Designing a minibinder against a HicB-like antitoxin domain

A phenylalanine on a beta strand sits in the middle of this site, flanked by a tryptophan, small residues and several acidic side chains. The target is a HicB-like antitoxin domain-containing protein from Pseudomonadota, and the binder is a helical protein of 66 residues. All structures and binding outcomes here are computational estimates, and none has been measured.

Target sequence: MLYPLYVWKDKDSAYGARFPDLPGVFTAADELNDLPAMAQEAAETMYEGEAHIPEASSIEKWRDMADYAGGFWMLVNIDRSKINTKPVRLNISLPENLLRDIDAFAKSHQLTRSGFLAQAALKAMAQ

Starting binder: MSKKEKMESFFLEFMKIIVDKLMEKASPENQIKLLQIEGESKEKLKNGEALPDVILFFQRELRKLQ

Folding the sequences together gives this model.
Amino acid sequence: MLYPLYVWKDKDSAYGARFPDLPGVFTAADELNDLPAMAQEAAETMYEGEAHIPEASSIEKWRDMADYAGGFWMLVNIDRSKINTKPVRLNISLPENLLRDIDAFAKSHQLTRSGFLAQAALKAMAQ
Amino acid sequence: MSKKEKMESFFLEFMKIIVDKLMEKASPENQIKLLQIEGESKEKLKNGEALPDVILFFQRELRKLQ
Repeated sequence: MLYPLYVWKDKDSAYGARFPDLPGVFTAADELNDLPAMAQEAAETMYEGEAHIPEASSIEKWRDMADYAGGFWMLVNIDRSKINTKPVRLNISLPENLLRDIDAFAKSHQLTRSGFLAQAALKAMAQ
Repeated sequence: MSKKEKMESFFLEFMKIIVDKLMEKASPENQIKLLQIEGESKEKLKNGEALPDVILFFQRELRKLQ
């Protein structure tokens, strides 16, 4: 998912960066090209064990705010599948025949129902 | 509060959250190092070091514990 990253540099400093959509997440680097990797690592650390990772907003939501004056913006791809989040329990309704086929497939592949559904959803969204 | 002061306050909150998360899994030795890293980062901000440099220091010191 592409997140807007606010980037700034004070005189003779490293590059600092902050995610407005991932509130409180900061990173920094000496080289601008290193910021995407540093940003991914910071997001992974912040959201490990969390139930939810906030979704990205359009850059237009943030760019005119006074808090973000004087820097510049990057769009950074955050691989959310690499973030070890806390599982969320939910209730869903599925057609009975489909659910039987899901459970049979999951069992034959040594997966739980939830494990199969998560894997299938990630694969479909990567297209 | 100035833009600089707001940004520093947000970073201090971020640092506290990260240190608290890492403290839960850390050995007793690394718990001491985490508190030292947090304390040094706060002192660097108090002494007027640029926030990007303090963030970079914090990240680099955390990596040494991994």

The binder meets the target mainly through helix 1, which includes positions 3 to 25, and helix 3, which begins at 51. Each round alters the best design so far, called the reference. Changes are always in the binder, and the residues they contact are always the target's.

Round 1 is K6→E/F11→L/F14→G/R63→V. Originally K6 pairs with D67, both phenylalanines touch F26, and R63 meets M38 and E41. If these changes are introduced, predicted binding stays about the same, so the starting design stays. L11 retains F26, G14 and V63 only graze the target, and E6 puts like charge near D67. The contacts don't explain this tolerance.

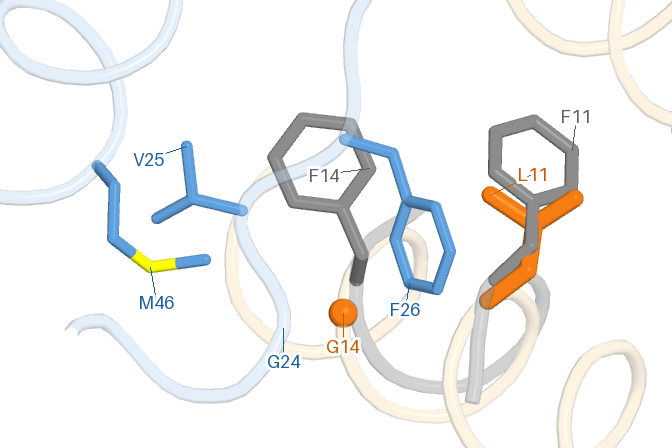
F14→G/F11→L near target F26 and M46, with old side chains gray, new ones orange and target residues blue. In every panel, a dashed line is a polar contact in that particular model; some don't hold up in repeat predictions, and the text doesn't count them.

Round 2 is K6→R/F14→Y/A50→L. K6 pairs with D67, F14 covers G24, V25, F26 and M46, and loop residue A50 touches target D10. This binder is predicted to outperform the reference and replaces it. R6 keeps the salt bridge, Y14 hydrogen bonds to the F26 backbone, and L50 also reaches S13. Either new contact could contribute.

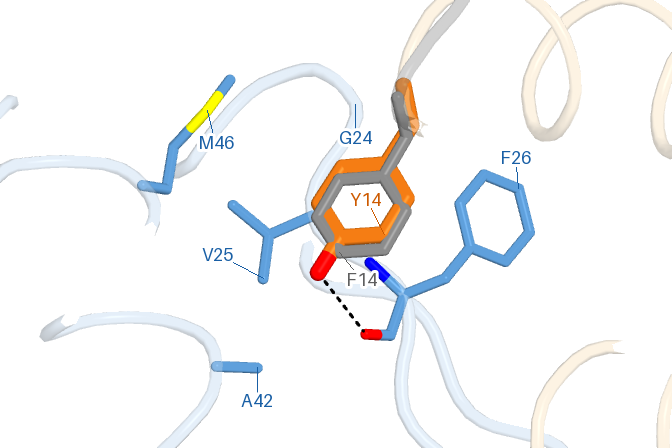
F14→Y beside target G24, V25 and F26.

Round 3 is F11→Y/L56→S/Q59→N/R63→A, at residues contacting F26, A28, T27 and E41, respectively. The prediction: a far worse binder. Y11 and N59 keep those partners, but S56 makes little contact, and the A28 backbone hydrogen bond and salt bridges to D30 and E41 disappear. Helix 3 probably loses too much at once.

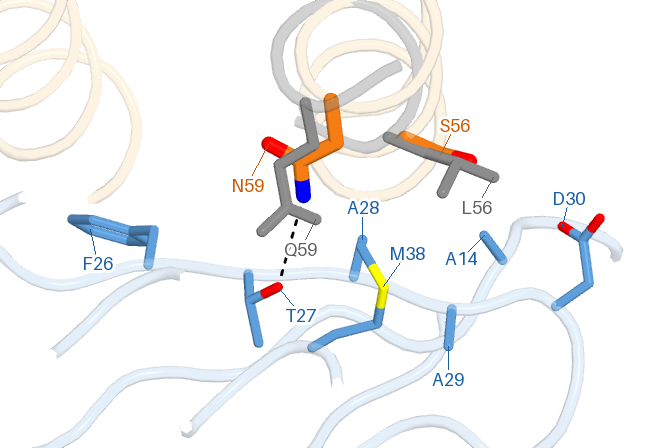
Q59→N/L56→S near target T27, A28 and D30.

Round 4 is I55→Y/R63→F. I55 nestles among W8, F26, T27 and A28, while R63 pairs with E41. Following these changes, the target is expected to be bound far worse. No reliable binding arrangement emerges, perhaps because tyrosine is too large for the space at 55.

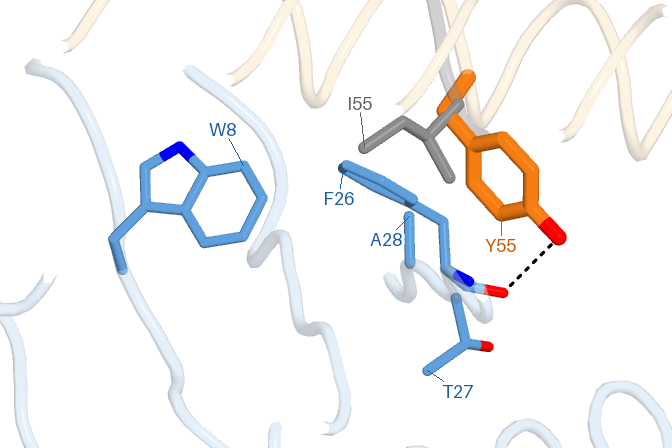
I55→Y with target W8, F26, T27 and A28.

Round 5 is F11→K/I55→S/R60→N/R63→Y. F11 and I55 lie against F26, and the arginines pair with D30 and E41. This variant's computed binding is far weaker than the reference's, and its placement is uncertain. Putting polar groups beside an aromatic ring while removing salt bridges plausibly costs on both fronts.

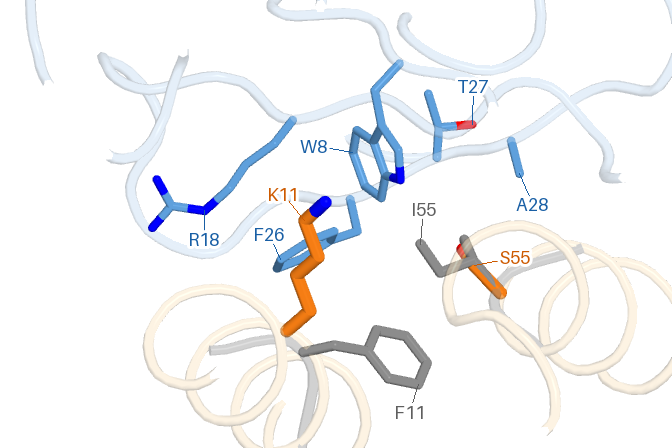
I55→S/F11→K laid onto the earlier design's pose, near target W8, R18 and F26.

Round 6 is K3→P/I55→V. K3 contacts Y6, D67 and the A69 backbone, and I55 touches W8 and F26 through A28. Incorporating both leaves predicted affinity about level, and neither is kept. P3 rests on A66, and V55 loses W8 but holds the strand. Valine, branched like isoleucine, seems sufficient.

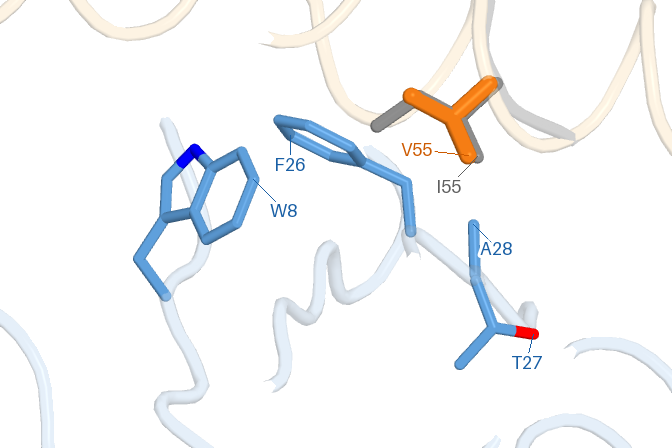
I55→V against target W8 and F26 through A28.

Round 7 is K3→H/F10→D/P52→I. K3 lies by D67, F10 on R18 and F26, and P52 against W8, S13, A14 and G16. If these go in, modelled binding hardly moves, and the reference stands. Binder D10 gains a salt bridge to R18 and I52 reaches K9 and Y15, possibly offset by lost packing on S13.

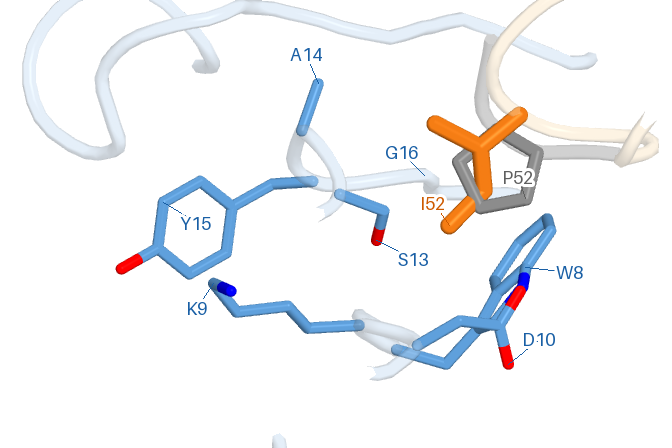
P52→I near target W8, K9, A14 and Y15.

Round 8 is L51→F/P52→V/I55→M/Q59→M. L51, P52 and I55 all touch W8, and Q59 hydrogen bonds to T27 and A28. The binder bearing these is predicted to underperform the reference by a wide margin and cannot be placed with confidence. Crowding around target W8 is one possible cause.

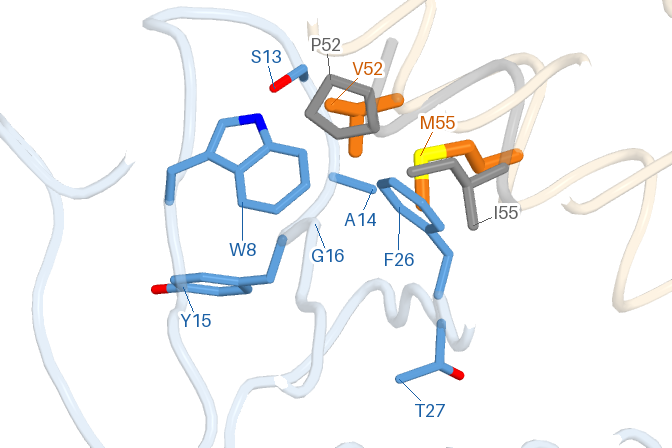
P52→V/I55→M near target W8, A14 and F26.

Round 9 is Q59→M/R60→A, where Q59 bonds to T27 and A28 and R60 pairs with D30. The computed result: no real change in binding, so the reference stays. M59 lies against T27 and M38, while A60 has no lasting contact. Those polar interactions appear dispensable here.

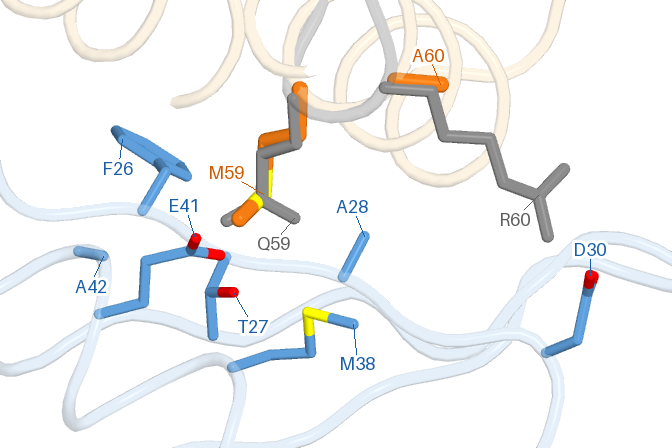
Q59→M/R60→A near target T27, D30 and M38.

Round 10 is K3→P/P52→G. K3 contacts Y6, D67 and A69, and P52 sits between W8 and the S13 loop. Following these changes, the target is predicted to be bound better, making this the new reference. P3 touches A66, G52 only brushes the surface, and binder D53 gains a hydrogen bond to S13. Removing the ring at 52 may let helix 3 settle, though that change isn't tested alone.

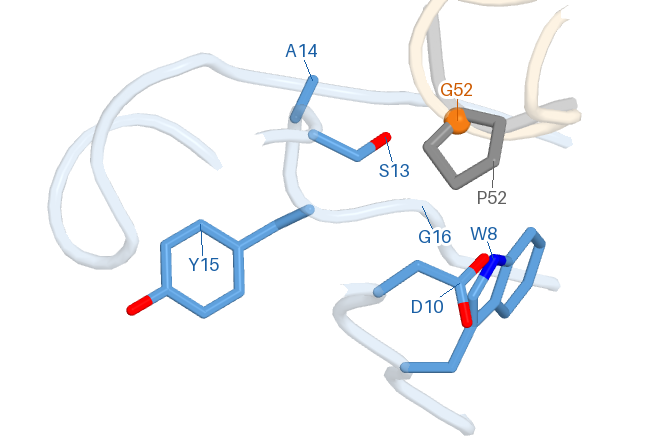
P52→G beside target W8, S13 and A14.

Round 11 is F10→W/F11→M. Both phenylalanines touch F26, and F10 also meets R18. This variant's predicted binding is on par with the reference, which remains. The replacements keep those contacts and W10 adds D67, suggesting some latitude in shape here.

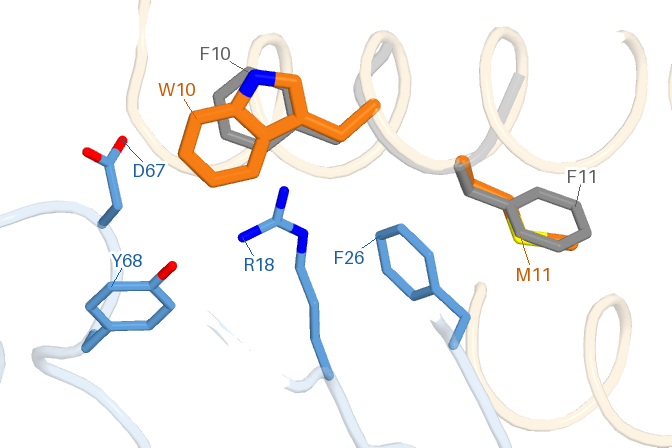
F10→W/F11→M near target R18, F26 and D67.

Round 12 is L51→M/L56→Y/Q59→F. L51 touches W8, L56 meets A14 and A28, and Q59 bonds to the strand. Incorporating these reduces predicted affinity. M51 and F59 reach F26 and Y56 hydrogen bonds to D30, but binder R60 loses D30 and R63 loses M38. The larger rings may displace their neighbors.

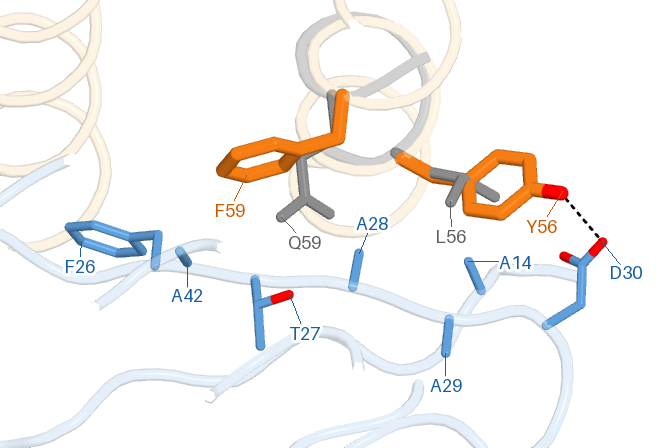
L56→Y/Q59→F near target F26, A28 and D30.

Round 13 is M7→R/K21→Y. M7 lies against Y6, F26, D67 and Y68, and K21 pairs with E50. If these are introduced, binding is expected to weaken. R7 bonds to Y6 and touches W8 but leaves F26, while Y21 contacts E48 with no salt bridge. Lost nonpolar packing or lost charge pairing could be responsible.

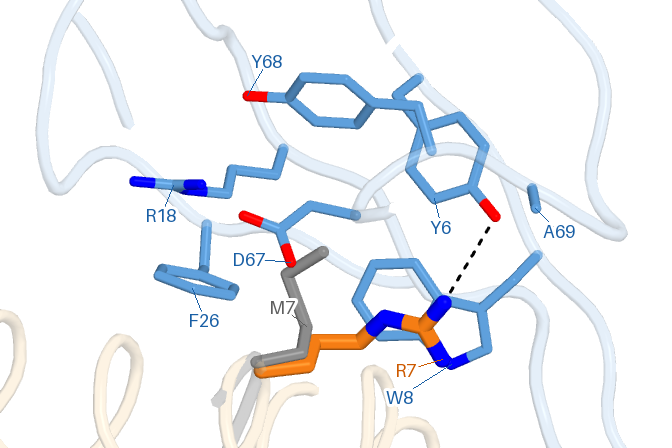
M7→R among target Y6, W8, R18 and F26.

Round 14 is M1→Q/F10→D/I55→V/Q59→V. M1 has no stable contact, F10 touches R18 and F26, and I55 and Q59 face the strand around T27. This binder outperforms the reference in the prediction and is carried forward. Binder D10 forms a salt bridge with R18, V55 holds the strand, and V59 touches M38. The changes at 10 and 55 appeared earlier in neutral rounds, so the gain may reflect V59 or the combination.

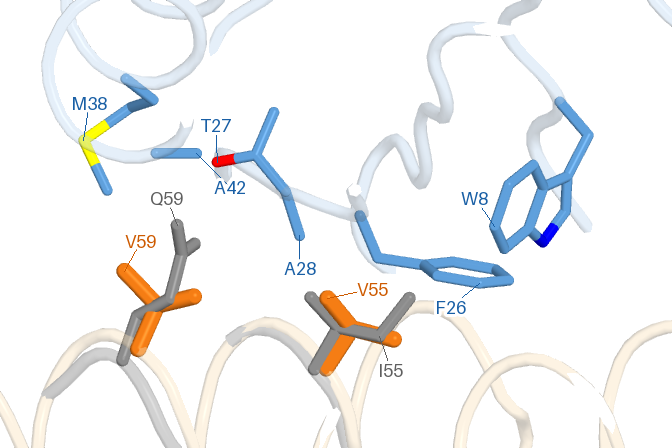
I55→V/Q59→V near target F26, T27 and M38.

Round 15 is F11→E/I18→Y/K21→Y/R60→K. F11 touches F26, I18 meets T45 and M46, and K21 and R60 pair with E50 and D30. The modelled outcome: a much worse binder. E11 pairs with R18, both tyrosines make hydrogen bonds, and K60 keeps D30. Yet positions 7, 10 and 11 leave F26 and the E50 salt bridge goes, which likely outweighs the additions.

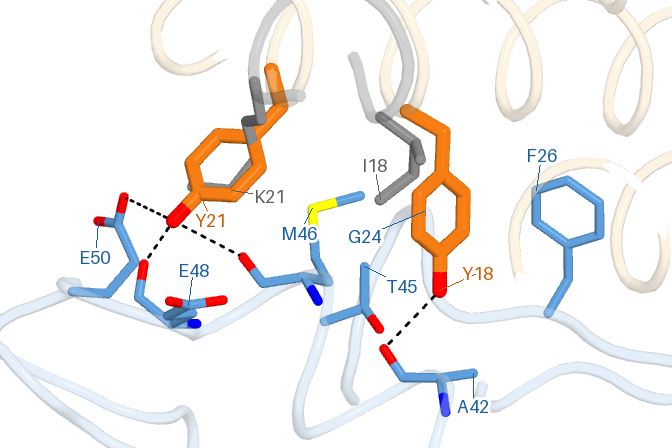
K21→Y/I18→Y near target T45, M46 and E50.

Round 16 is Y14→L/R60→A. Y14 covers G24 through F26, and R60 pairs with D30. With these changes, the target is predicted to be bound worse. L14 loses V25 and A60 loses D30. Both positions tolerated truncation in earlier designs, so the cost may depend on context.

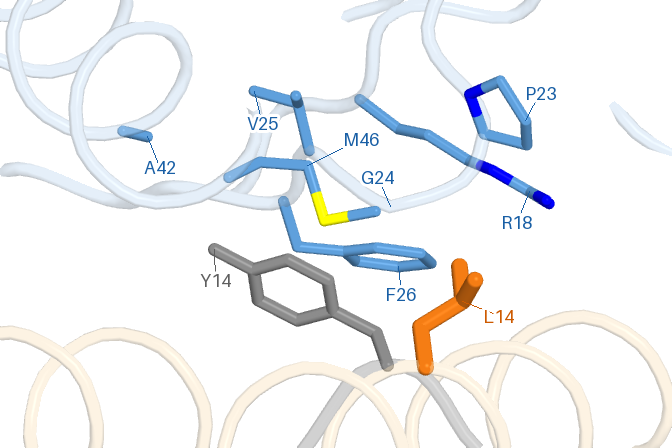
Y14→L beside target G24, V25 and F26.

Round 17 is P3→V/K21→V/V55→L/V59→Q, at residues contacting A66, E50, the F26 strand and M38, respectively. This variant's computed binding is far weaker than the reference's. V3 shifts to D67, Q59 regains its hydrogen bonds and L55 keeps the same partners, but V21 merely grazes T45. The missing lysine is a plausible cause, as is leucine's different shape.

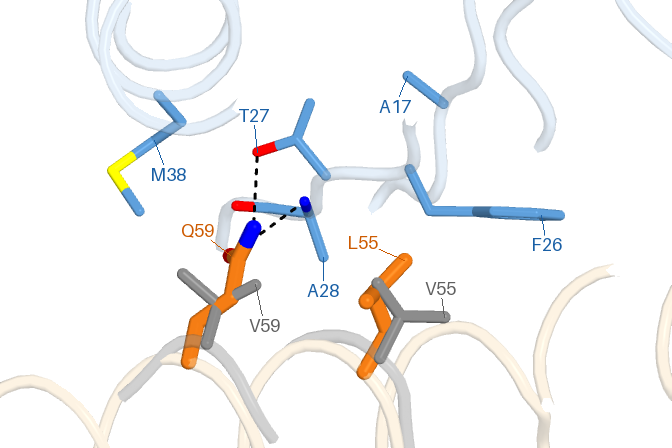
V55→L/V59→Q near target T27, A28 and M38.

Round 18 is L50→A/G52→A. L50 touches target D10 and S13, while G52 skims W8 and its surroundings. Incorporating the alanines leaves expected affinity essentially unaltered, and the reference is retained. A52 meets W8 and A14, perhaps balancing looser contact at 50 and binder D53's lost hydrogen bond to S13.

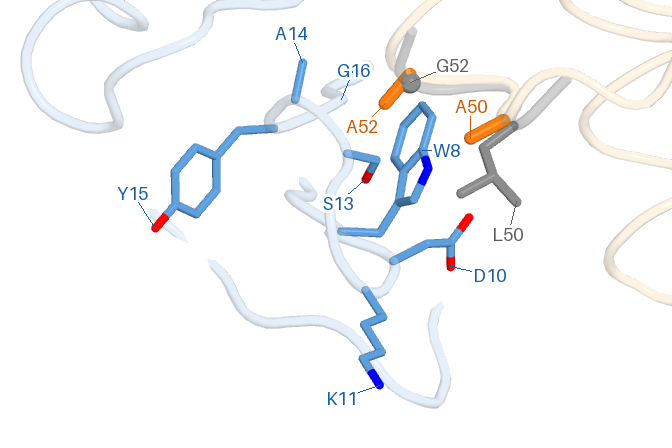
G52→A/L50→A near target W8, D10 and S13.

Round 19 is Y14→W/K21→Y/D53→Y. Y14 covers G24 through F26, K21 holds M46 and E50, and D53 bonds to S13 and A14. If these are introduced, predicted binding weakens greatly. W14 keeps its partners and Y53 stays against the loop, but Y21 scarcely reaches the target. Position 21 is again a suspect, though not isolated.

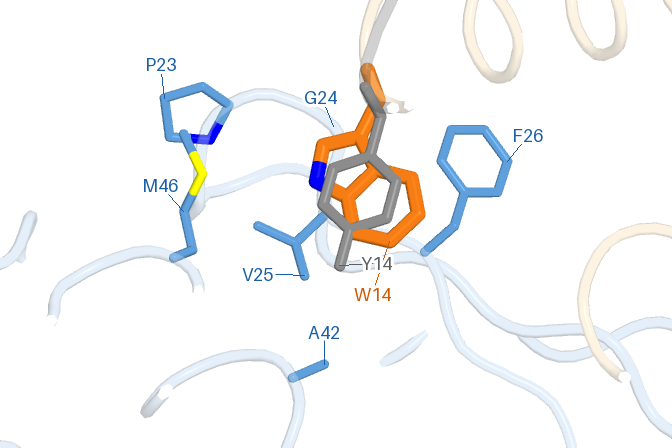
Y14→W near target G24, V25, F26 and M46.

The best design is that of round 14, with predicted binding far better than the start. It carries M1→Q/K3→P/K6→R/F10→D/F14→Y/A50→L/P52→G/I55→V/Q59→V, and its interface is modelled with confidence.

Final binder: QSPKERMESDFLEYMKIIVDKLMEKASPENQIKLLQIEGESKEKLKNGELLGDVVLFFVRELRKLQ

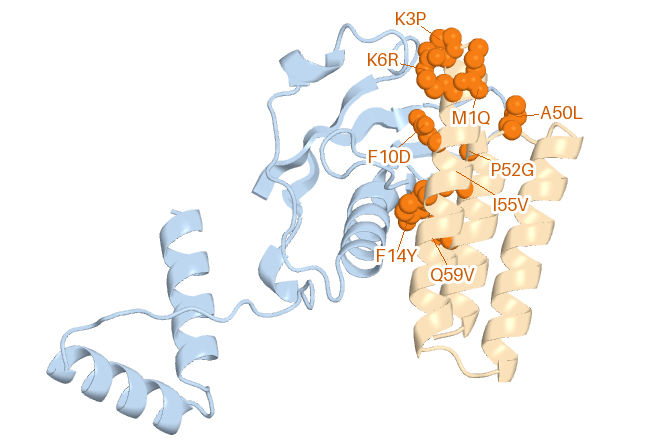
The final complex, with the target pale blue, the binder pale orange and side chains that differ from the start as orange spheres.

For this target, the predictions favor nonpolar cover over its F26 and W8, supplied by binder M7, F11, Y14, L51 and V55, with I17 and I18 against target M46. Position 55 suits valine or isoleucine, 52 glycine or alanine, 56 leucine, and 59 a modest side chain such as valine. Around that center they favor complementary polar groups: binder K21 against E50, D10 against R18, and D53 against S13. Binder R6, K25, R60 and R63 meet further acidic residues, although some of these pairs can be spared.

The predictions argue against charge at 7 or 11, added bulk at 55, 56 or 59, serine at 55 or 56, and replacing K21. Each warning comes from combined changes, so treat it as a pattern. Extra hydrogen bonds do not reliably make up for disturbed packing around the target's central phenylalanine.